Researcher: The target is an Smr domain-containing protein, or possibly one domain of it: MKIKTLDLHMVRHAYVDDKVREFLNFADLPVRIITGRSKQMREIVLAIINEYEYEFHFESAHNFGALIISDIKR

The starting nanobody, numbered sequentially along its chain, is: QVQLVESGGGLVQAGGSLRLSCAVSGRTENVVQYGWFRQAPGKEREFVAGINARSGSTYVADSAKGRFTISRDNAKNSVYLQMDSLKPEDTALYYCAAFVNVYSPGTGRPIIYEYWGQGTQVTVSS

Modelled complex:
């Protein structure tokens, strides 16, 4: 199964908000967002995911730099 | 502010079981996820398991699937990691973490702060 991926590696923090929102607005969940090793990037992205009322989990055990985003299950 | 204190680590033989506990205190109403992470000497910290604070959905890293289970007891403000079928490669310092939605007055936007405990050692002998 292929899922759409947004790679934020090398994206300046000032542009992250718009890129993530555009990606989520047109995405069929689940999707992947790659934040890299930056705690600050991860913190920004997770705040947006929480605003959309989506869930997340870390995809990789290593460096936890990739997030899988899904709809909240009831 | 959230504080996390891990316990339950120790020495165990391969194939054995341990249950880690994470006592959570402070302002927990904005926690979005709790997780267990681990770090072996000379290696980077890695994700082990997570639990969504509102839905209760859980995820476990591939290396621990079928062997480890994360759970939460809201009445005790505690998060647990049940570890079964332990292997020497599971030897590490295990950390509890909380991901908390907070408002940043400096930027006027919410962010997710990461809070970490000090860790509990798990050692699995062959």
């Amino acid at each position: 199964m292929k899922i759409k991926t947004l790679d934020l590696h090398m994206v300046r923090h000032a542009y992250v908000d718009d890129k993530v929102r555009e990606f989520l607005n047109f995405a069929d969940l689940p999707v992947r967002i790659i934040t890299g090793r930056s705690k600050q990037m991860r913190e920004i992205v997770l705040a947006i995911i929480n605003e959309y009322e989506y869930e997340f989990h870390f995809e990789s055990a290593h460096n936890f730099g990739a997030l899988i985003i899904s709809d909240i299950k009831r | 502010q959230v504080q996390l204190v891990e316990s339950g680590g120790g020495l165990v033989q391969a194939g054995g079981s341990l249950r880690l506990s994470c006592a959570v205190s402070g302002r927990t109403e904005n926690v979005v996820q709790y997780g267990w992470f681990r770090q072996a000497p000379g290696k980077e910290r890695e994700f082990v398991a997570g639990i969504n604070a509102r839905s209760g959905s859980t995820y476990v890293a591939d290396s621990a699937k079928g062997r480890f289970t994360i759970s939460r007891d809201n009445a005790k403000n505690s998060v647990y990691l049940q570890m079964d079928s332990l292997k020497p490669e599971d030897t590490a310092l295990y950390y509890c973490a909380a991901f908390v939605n907070v408002y940043s007055p400096g930027t006027g936007r919410p962010i997710i702060y990461e809070y970490w405990g000090q860790g509990t050692q798990v050692t699995v002998s062959s």

Modeller: The structures and binding outcomes here all come from computational prediction, and none is measured.

Researcher: The first trial is P to N at position 110, in CDR3, where proline only grazes the target's A47. What happens?

Modeller: Computed binding is essentially unchanged, so the starting design remains the running best. Asparagine also just grazes A47, which suggests this side chain contributes little. The binder's F99 gains packing on the target's F56, and its N101 a hydrogen bond to the target's N50, with no net benefit.

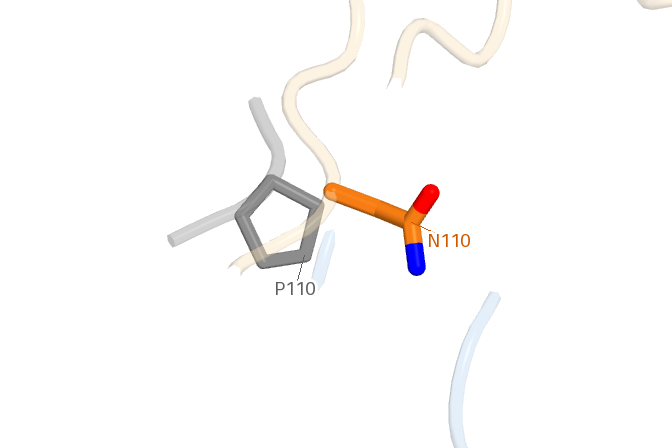
P to N at position 110, with the old side chain gray and the new one orange; target residues, blue in these close-ups, are too distant to appear here. The close-ups each come from a single predicted structure, whose polar contacts are dashed; some don't hold up in repeat predictions, and the text doesn't count them.

Researcher: What about F to S at position 99? This CDR3 phenylalanine packs against F58 on a target strand.

Modeller: It scores far below the running best, and no reliable binding pose emerges. Serine is probably too small and polar to replace a ring against that aromatic surface.

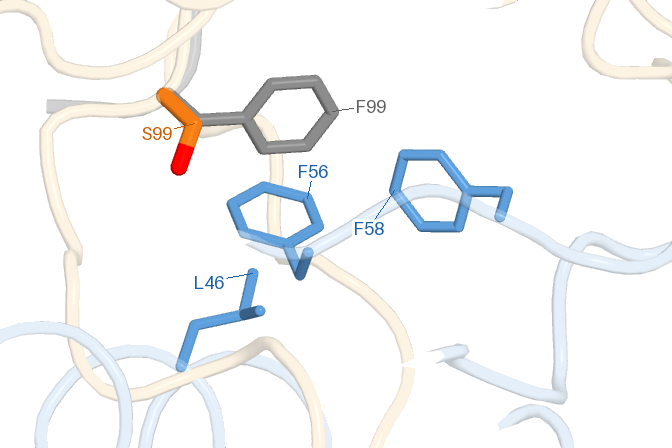
F to S at position 99, overlaid on the earlier pose, with target L46, F56 and F58.

Researcher: In CDR2, Y59 rests against the target's H57. How does Y to D at position 59 fare?

Modeller: Predicted affinity decreases sharply, and the binder has no dependable placement. Aspartate likely cannot supply the broad ring surface that lay against the histidine.

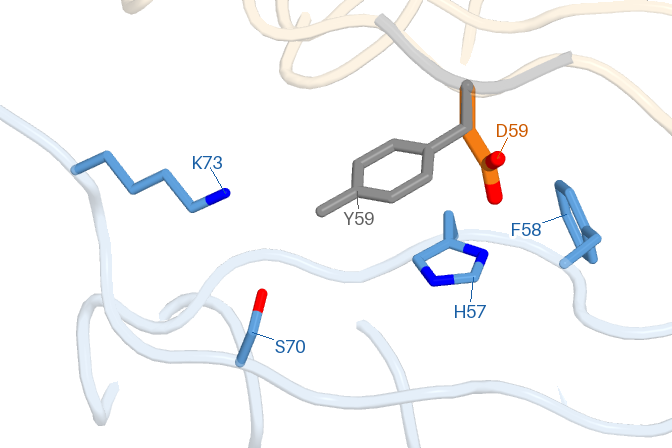
Y to D at position 59, overlaid on the earlier pose, with target H57, F58, S70 and K73.

Researcher: Next is E to K at position 114. This CDR3 glutamate packs on the target's K39 and forms a salt bridge with R42, though it lies near the like-charged E43.

Modeller: The mutation is predicted to diminish binding greatly, leaving the pose uncertain. A positive charge beside K39 and R42 is probably repelled.

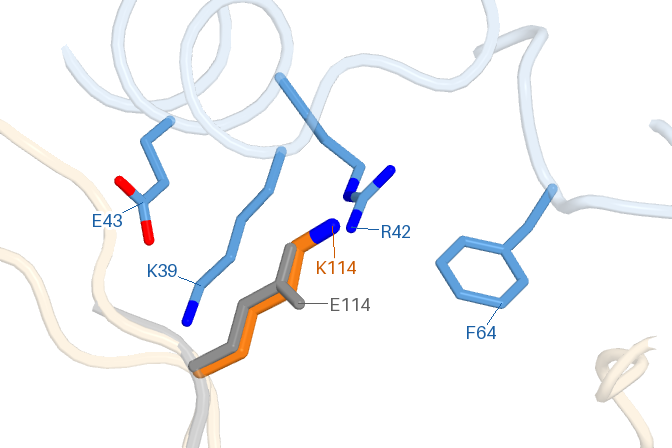
E to K at position 114, overlaid on the earlier pose, with target K39, R42, E43 and F64.

Researcher: And S to Y at position 57, in CDR2, where serine hydrogen-bonds to the target's E55?

Modeller: It is inferior by the score. Tyrosine packs on the target's I72 instead of bonding to E55. The binder gains packing on the target's F56 and F64, but its I112 loses contact with A47. The added bulk apparently does not repay the lost interactions.

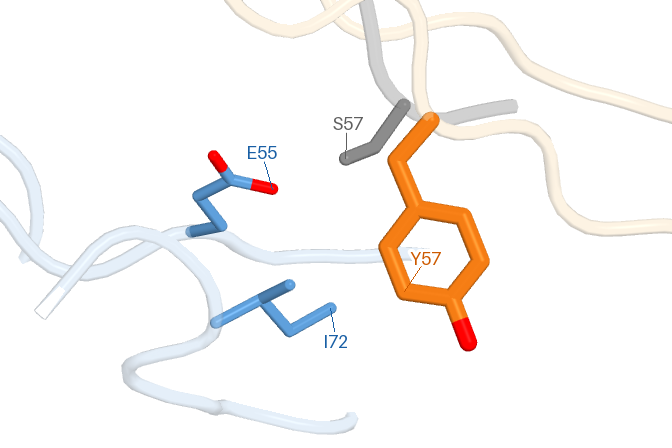
S to Y at position 57, with target E55 and I72.

Researcher: I112 in CDR3 packs on L46 and A47 of a target helix and makes a backbone-to-backbone hydrogen bond with E43. What does I to R at position 112 do?

Modeller: Computed binding goes down steeply, with no convincing pose. A long, charged side chain likely fits poorly on this nonpolar patch.

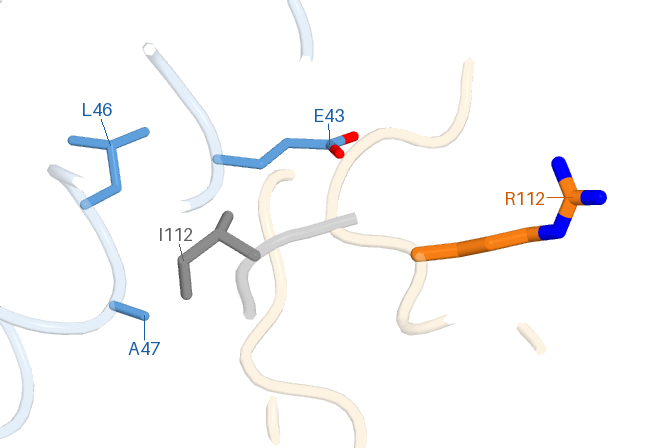
I to R at position 112, overlaid on the earlier pose, with target E43, L46 and A47.

Researcher: Back at the ring that contacts the target's F58, what about F to D at position 99?

Modeller: This scores far below the running best, again without a trustworthy pose. Serine and aspartate both remove a large hydrophobic surface, which is probably what this site needs.

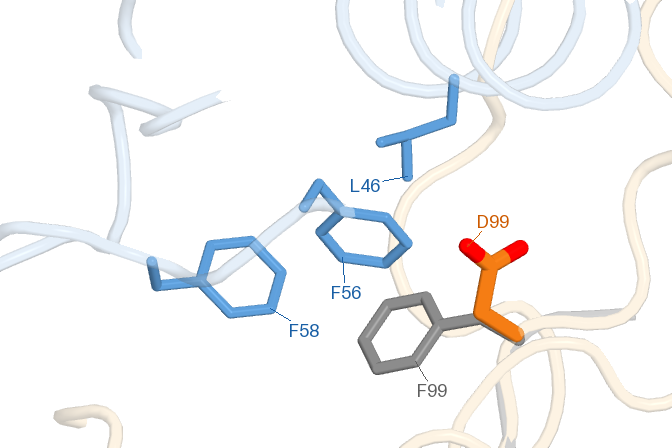
F to D at position 99, overlaid on the earlier pose, with target L46, F56 and F58.

Researcher: Then comes Y to T at position 113, in CDR3. The tyrosine only brushes the target's E43.

Modeller: Predicted affinity increases greatly, and this becomes the running best. Threonine hydrogen-bonds to E43, and the binder's framework R45 gains packing on the target's F64. The short side chain seems to put its hydroxyl where the glutamate can use it, whereas tyrosine holds its own much farther out.

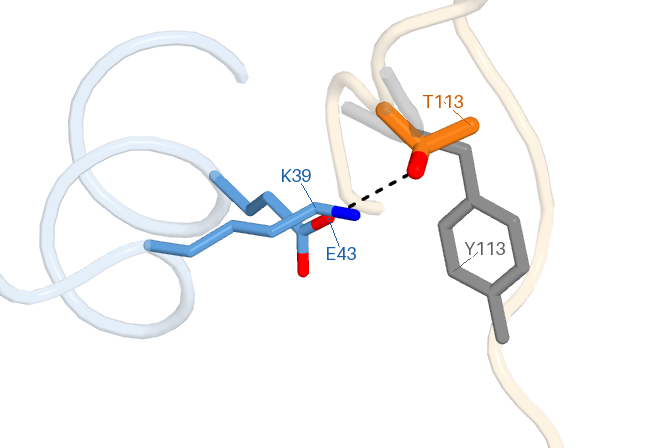
Y to T at position 113, with target K39 and E43.

Researcher: With that threonine now bonded to the target's E43, how does T to N at position 113 compare?

Modeller: It scores below the running best. Asparagine makes only marginal contact with E43, and the binder loses the packing of I111 on E43 and of R45 on F64. Polarity alone appears insufficient, so the geometry of the hydrogen-bond donor probably matters.

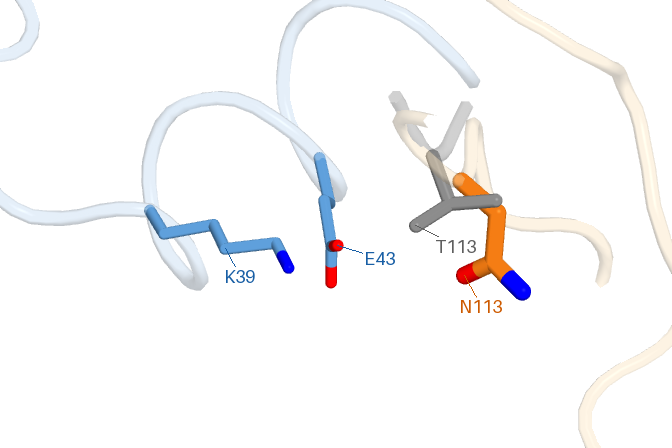
T to N at position 113, with target K39 and E43.

Researcher: What about N to R at position 101, a CDR3 residue in faint contact with the target's N50?

Modeller: Computed binding goes down. Arginine is no better engaged with N50. The binder's R54 gains packing on the target's I72, but the target's E43 loses both its packing with I111 and its backbone bond with I112. The mutation may disturb how CDR3 sits on the helix.

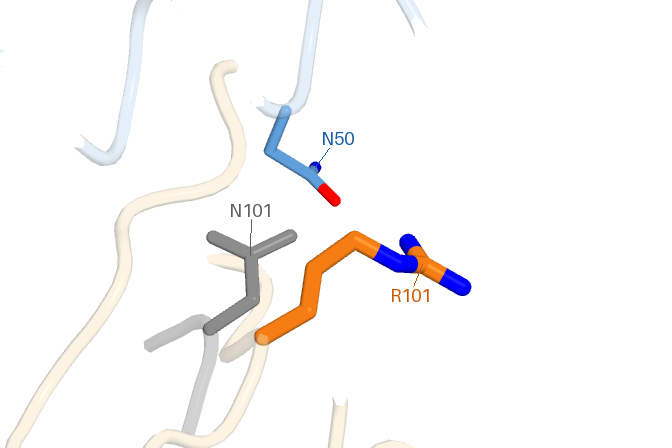
N to R at position 101, with target N50.

Researcher: Now I to R at position 112 is tried with T113 present. Here the isoleucine has its backbone bond to the target's E43 and packs on L46, A47 and N50.

Modeller: It is far inferior by the score, and the pose is again unresolved. The mismatch between arginine and this largely nonpolar patch seems to hold in either background.

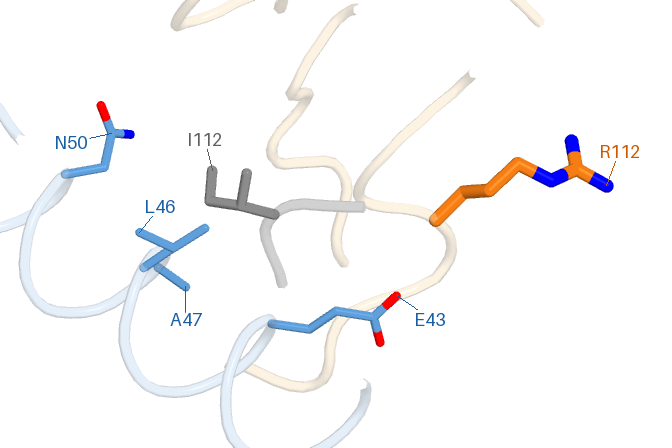
I to R at position 112, overlaid on the earlier pose, with target E43, L46, A47 and N50.

Researcher: In CDR2, R54 lightly touches the target's E53 and I72. What follows from R to W at position 54?

Modeller: Predicted affinity decreases by a wide margin. Tryptophan finds no consistent contact with the target, while the binder's A61 gains packing on the target's A61. These contacts do not explain so large a drop, though losing a positive charge near the target's E53 and E55 may contribute.

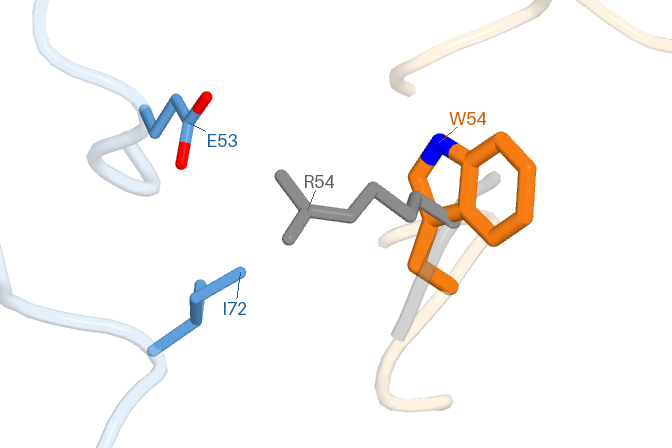
R to W at position 54, with target E53 and I72.

Researcher: Nearby is N to S at position 52, where asparagine packs against the target's E55.

Modeller: This is predicted to boost binding and becomes the running best, keeping T113. Serine hydrogen-bonds to E55, as the binder's Y59 now does, and the binder's R54 packs on the target's E53 and I72. The smaller residue may let CDR2 settle around the glutamate. That apparently outweighs losses in the framework, where E44 gives up its salt bridge to the target's R37, and R45 and W116 leave the target's F64.

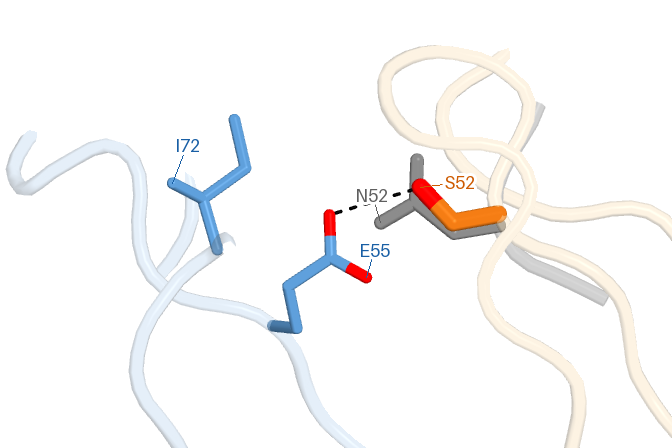
N to S at position 52, with target E55 and I72.

Researcher: How about I to V at position 112? The isoleucine still packs on the target's L46 and A47, with its backbone bonded to E43.

Modeller: It scores above the running best and takes its place. Valine keeps all those contacts, while the binder's R54 trades packing on I72 for a salt bridge with the target's E55. A smaller branched, nonpolar residue may let the binder seat a little differently, but the local contacts do not explain the gain.

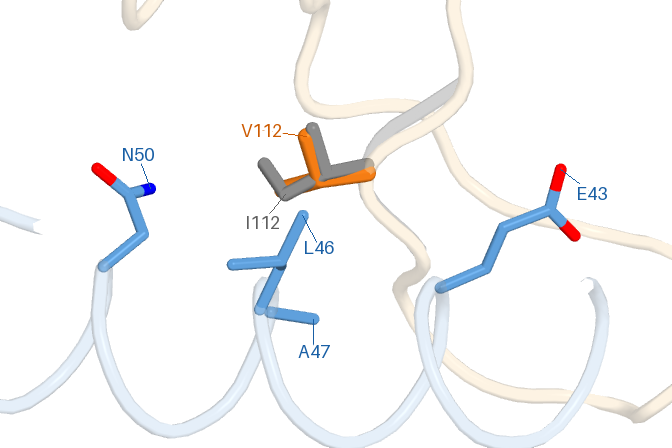
I to V at position 112, with target E43, L46, A47 and N50.

Researcher: Its neighbour I111 packs on the target's E43. What does I to R at position 111 give?

Modeller: Computed binding goes down a long way. Arginine packs on the target's E43 and I44 without forming a salt bridge. The binder's E44 regains its bridge to R37, but its F47, S55 and R109 lose packing on the target's A61, I72 and I44, respectively. The longer side chain may displace R109 and shift the wider interface.

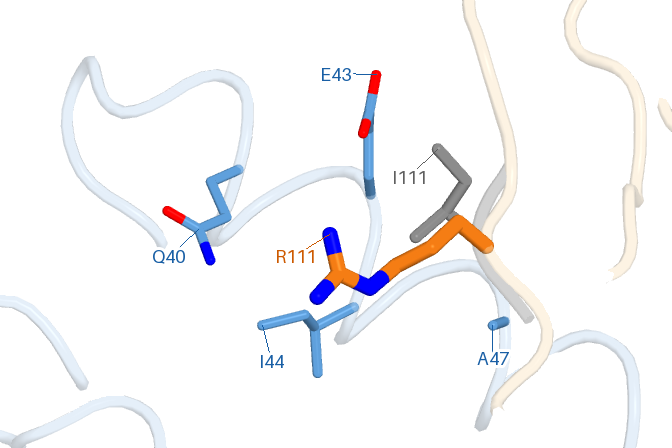
I to R at position 111, with target Q40, E43, I44 and A47.

Researcher: Next is E to I at position 114, where glutamate forms a salt bridge with the target's R42.

Modeller: Predicted affinity stays about level, and the running best keeps its glutamate. Isoleucine merely skims the target's R42 and F64, while the binder's F99 gains packing on L46. The salt bridge therefore looks dispensable here, and the earlier result with lysine more likely reflects the positive charge it introduces.

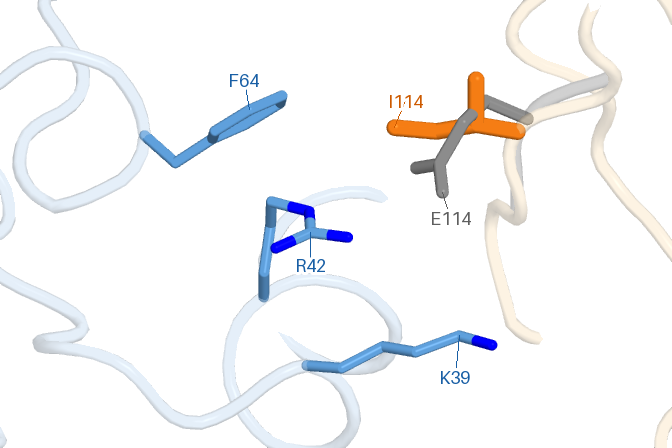
E to I at position 114, with target K39, R42 and F64.

Researcher: And T to L at position 113, replacing the threonine that hydrogen-bonds to the target's E43?

Modeller: It is inferior by the score. Leucine packs on E43 but cannot hydrogen-bond through its side chain, and the binder's R109 moves away from the target's like-charged R21 without making up the difference. Of the residues tried here, only threonine makes that bond, which probably explains its advantage.

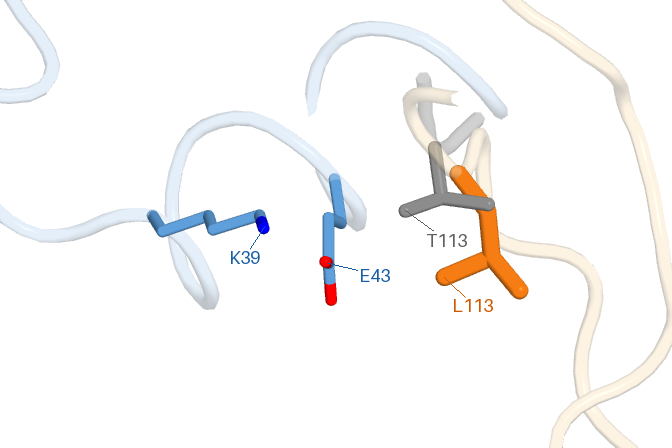
T to L at position 113, with target K39 and E43.

Researcher: Which design is best overall?

Modeller: The one carrying Y to T at position 113, N to S at position 52 and I to V at position 112. It scores far above the start, and its interface is predicted with confidence.

Its sequence is: QVQLVESGGGLVQAGGSLRLSCAVSGRTENVVQYGWFRQAPGKEREFVAGISARSGSTYVADSAKGRFTISRDNAKNSVYLQMDSLKPEDTALYYCAAFVNVYSPGTGRPIVTEYWGQGTQVTVSS

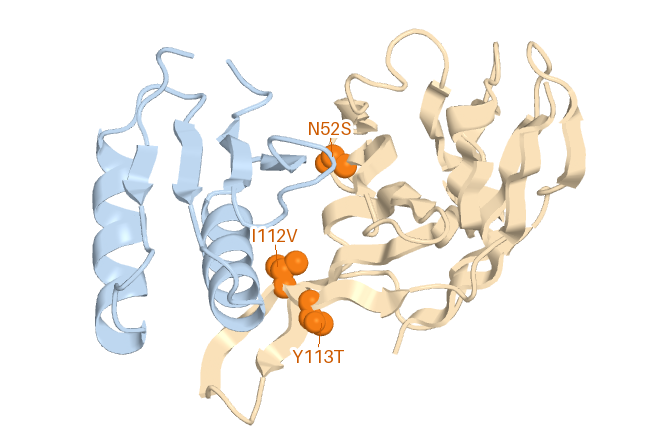
The whole final complex, with the target pale blue, the binder pale orange and the side chains that differ from the start as orange spheres.

Researcher: What does this target want from a binder?

Modeller: The predictions favor aromatic residues against the target's strands: the binder's F99 on F56 and F58, and its Y59 on H57. The framework's F37 and F47 also cover the target's F58, though no trial tests them. Around the target's E55, the preference is for hydrogen-bond donors and a positive charge, supplied by the binder's S52, S55, Y59 and R54.

Along the target's helix, the predictions favor compact, branched side chains in CDR3: I111 packing on E43, V112 on L46 and A47, and T113 hydrogen-bonding to E43. Binder position 110 accepts proline or asparagine, and 114 glutamate or isoleucine. The changes to avoid are small polar residues at 59 or 99, bulky aromatics at 54 or 57, arginine at 101, 111 or 112, and lysine at 114.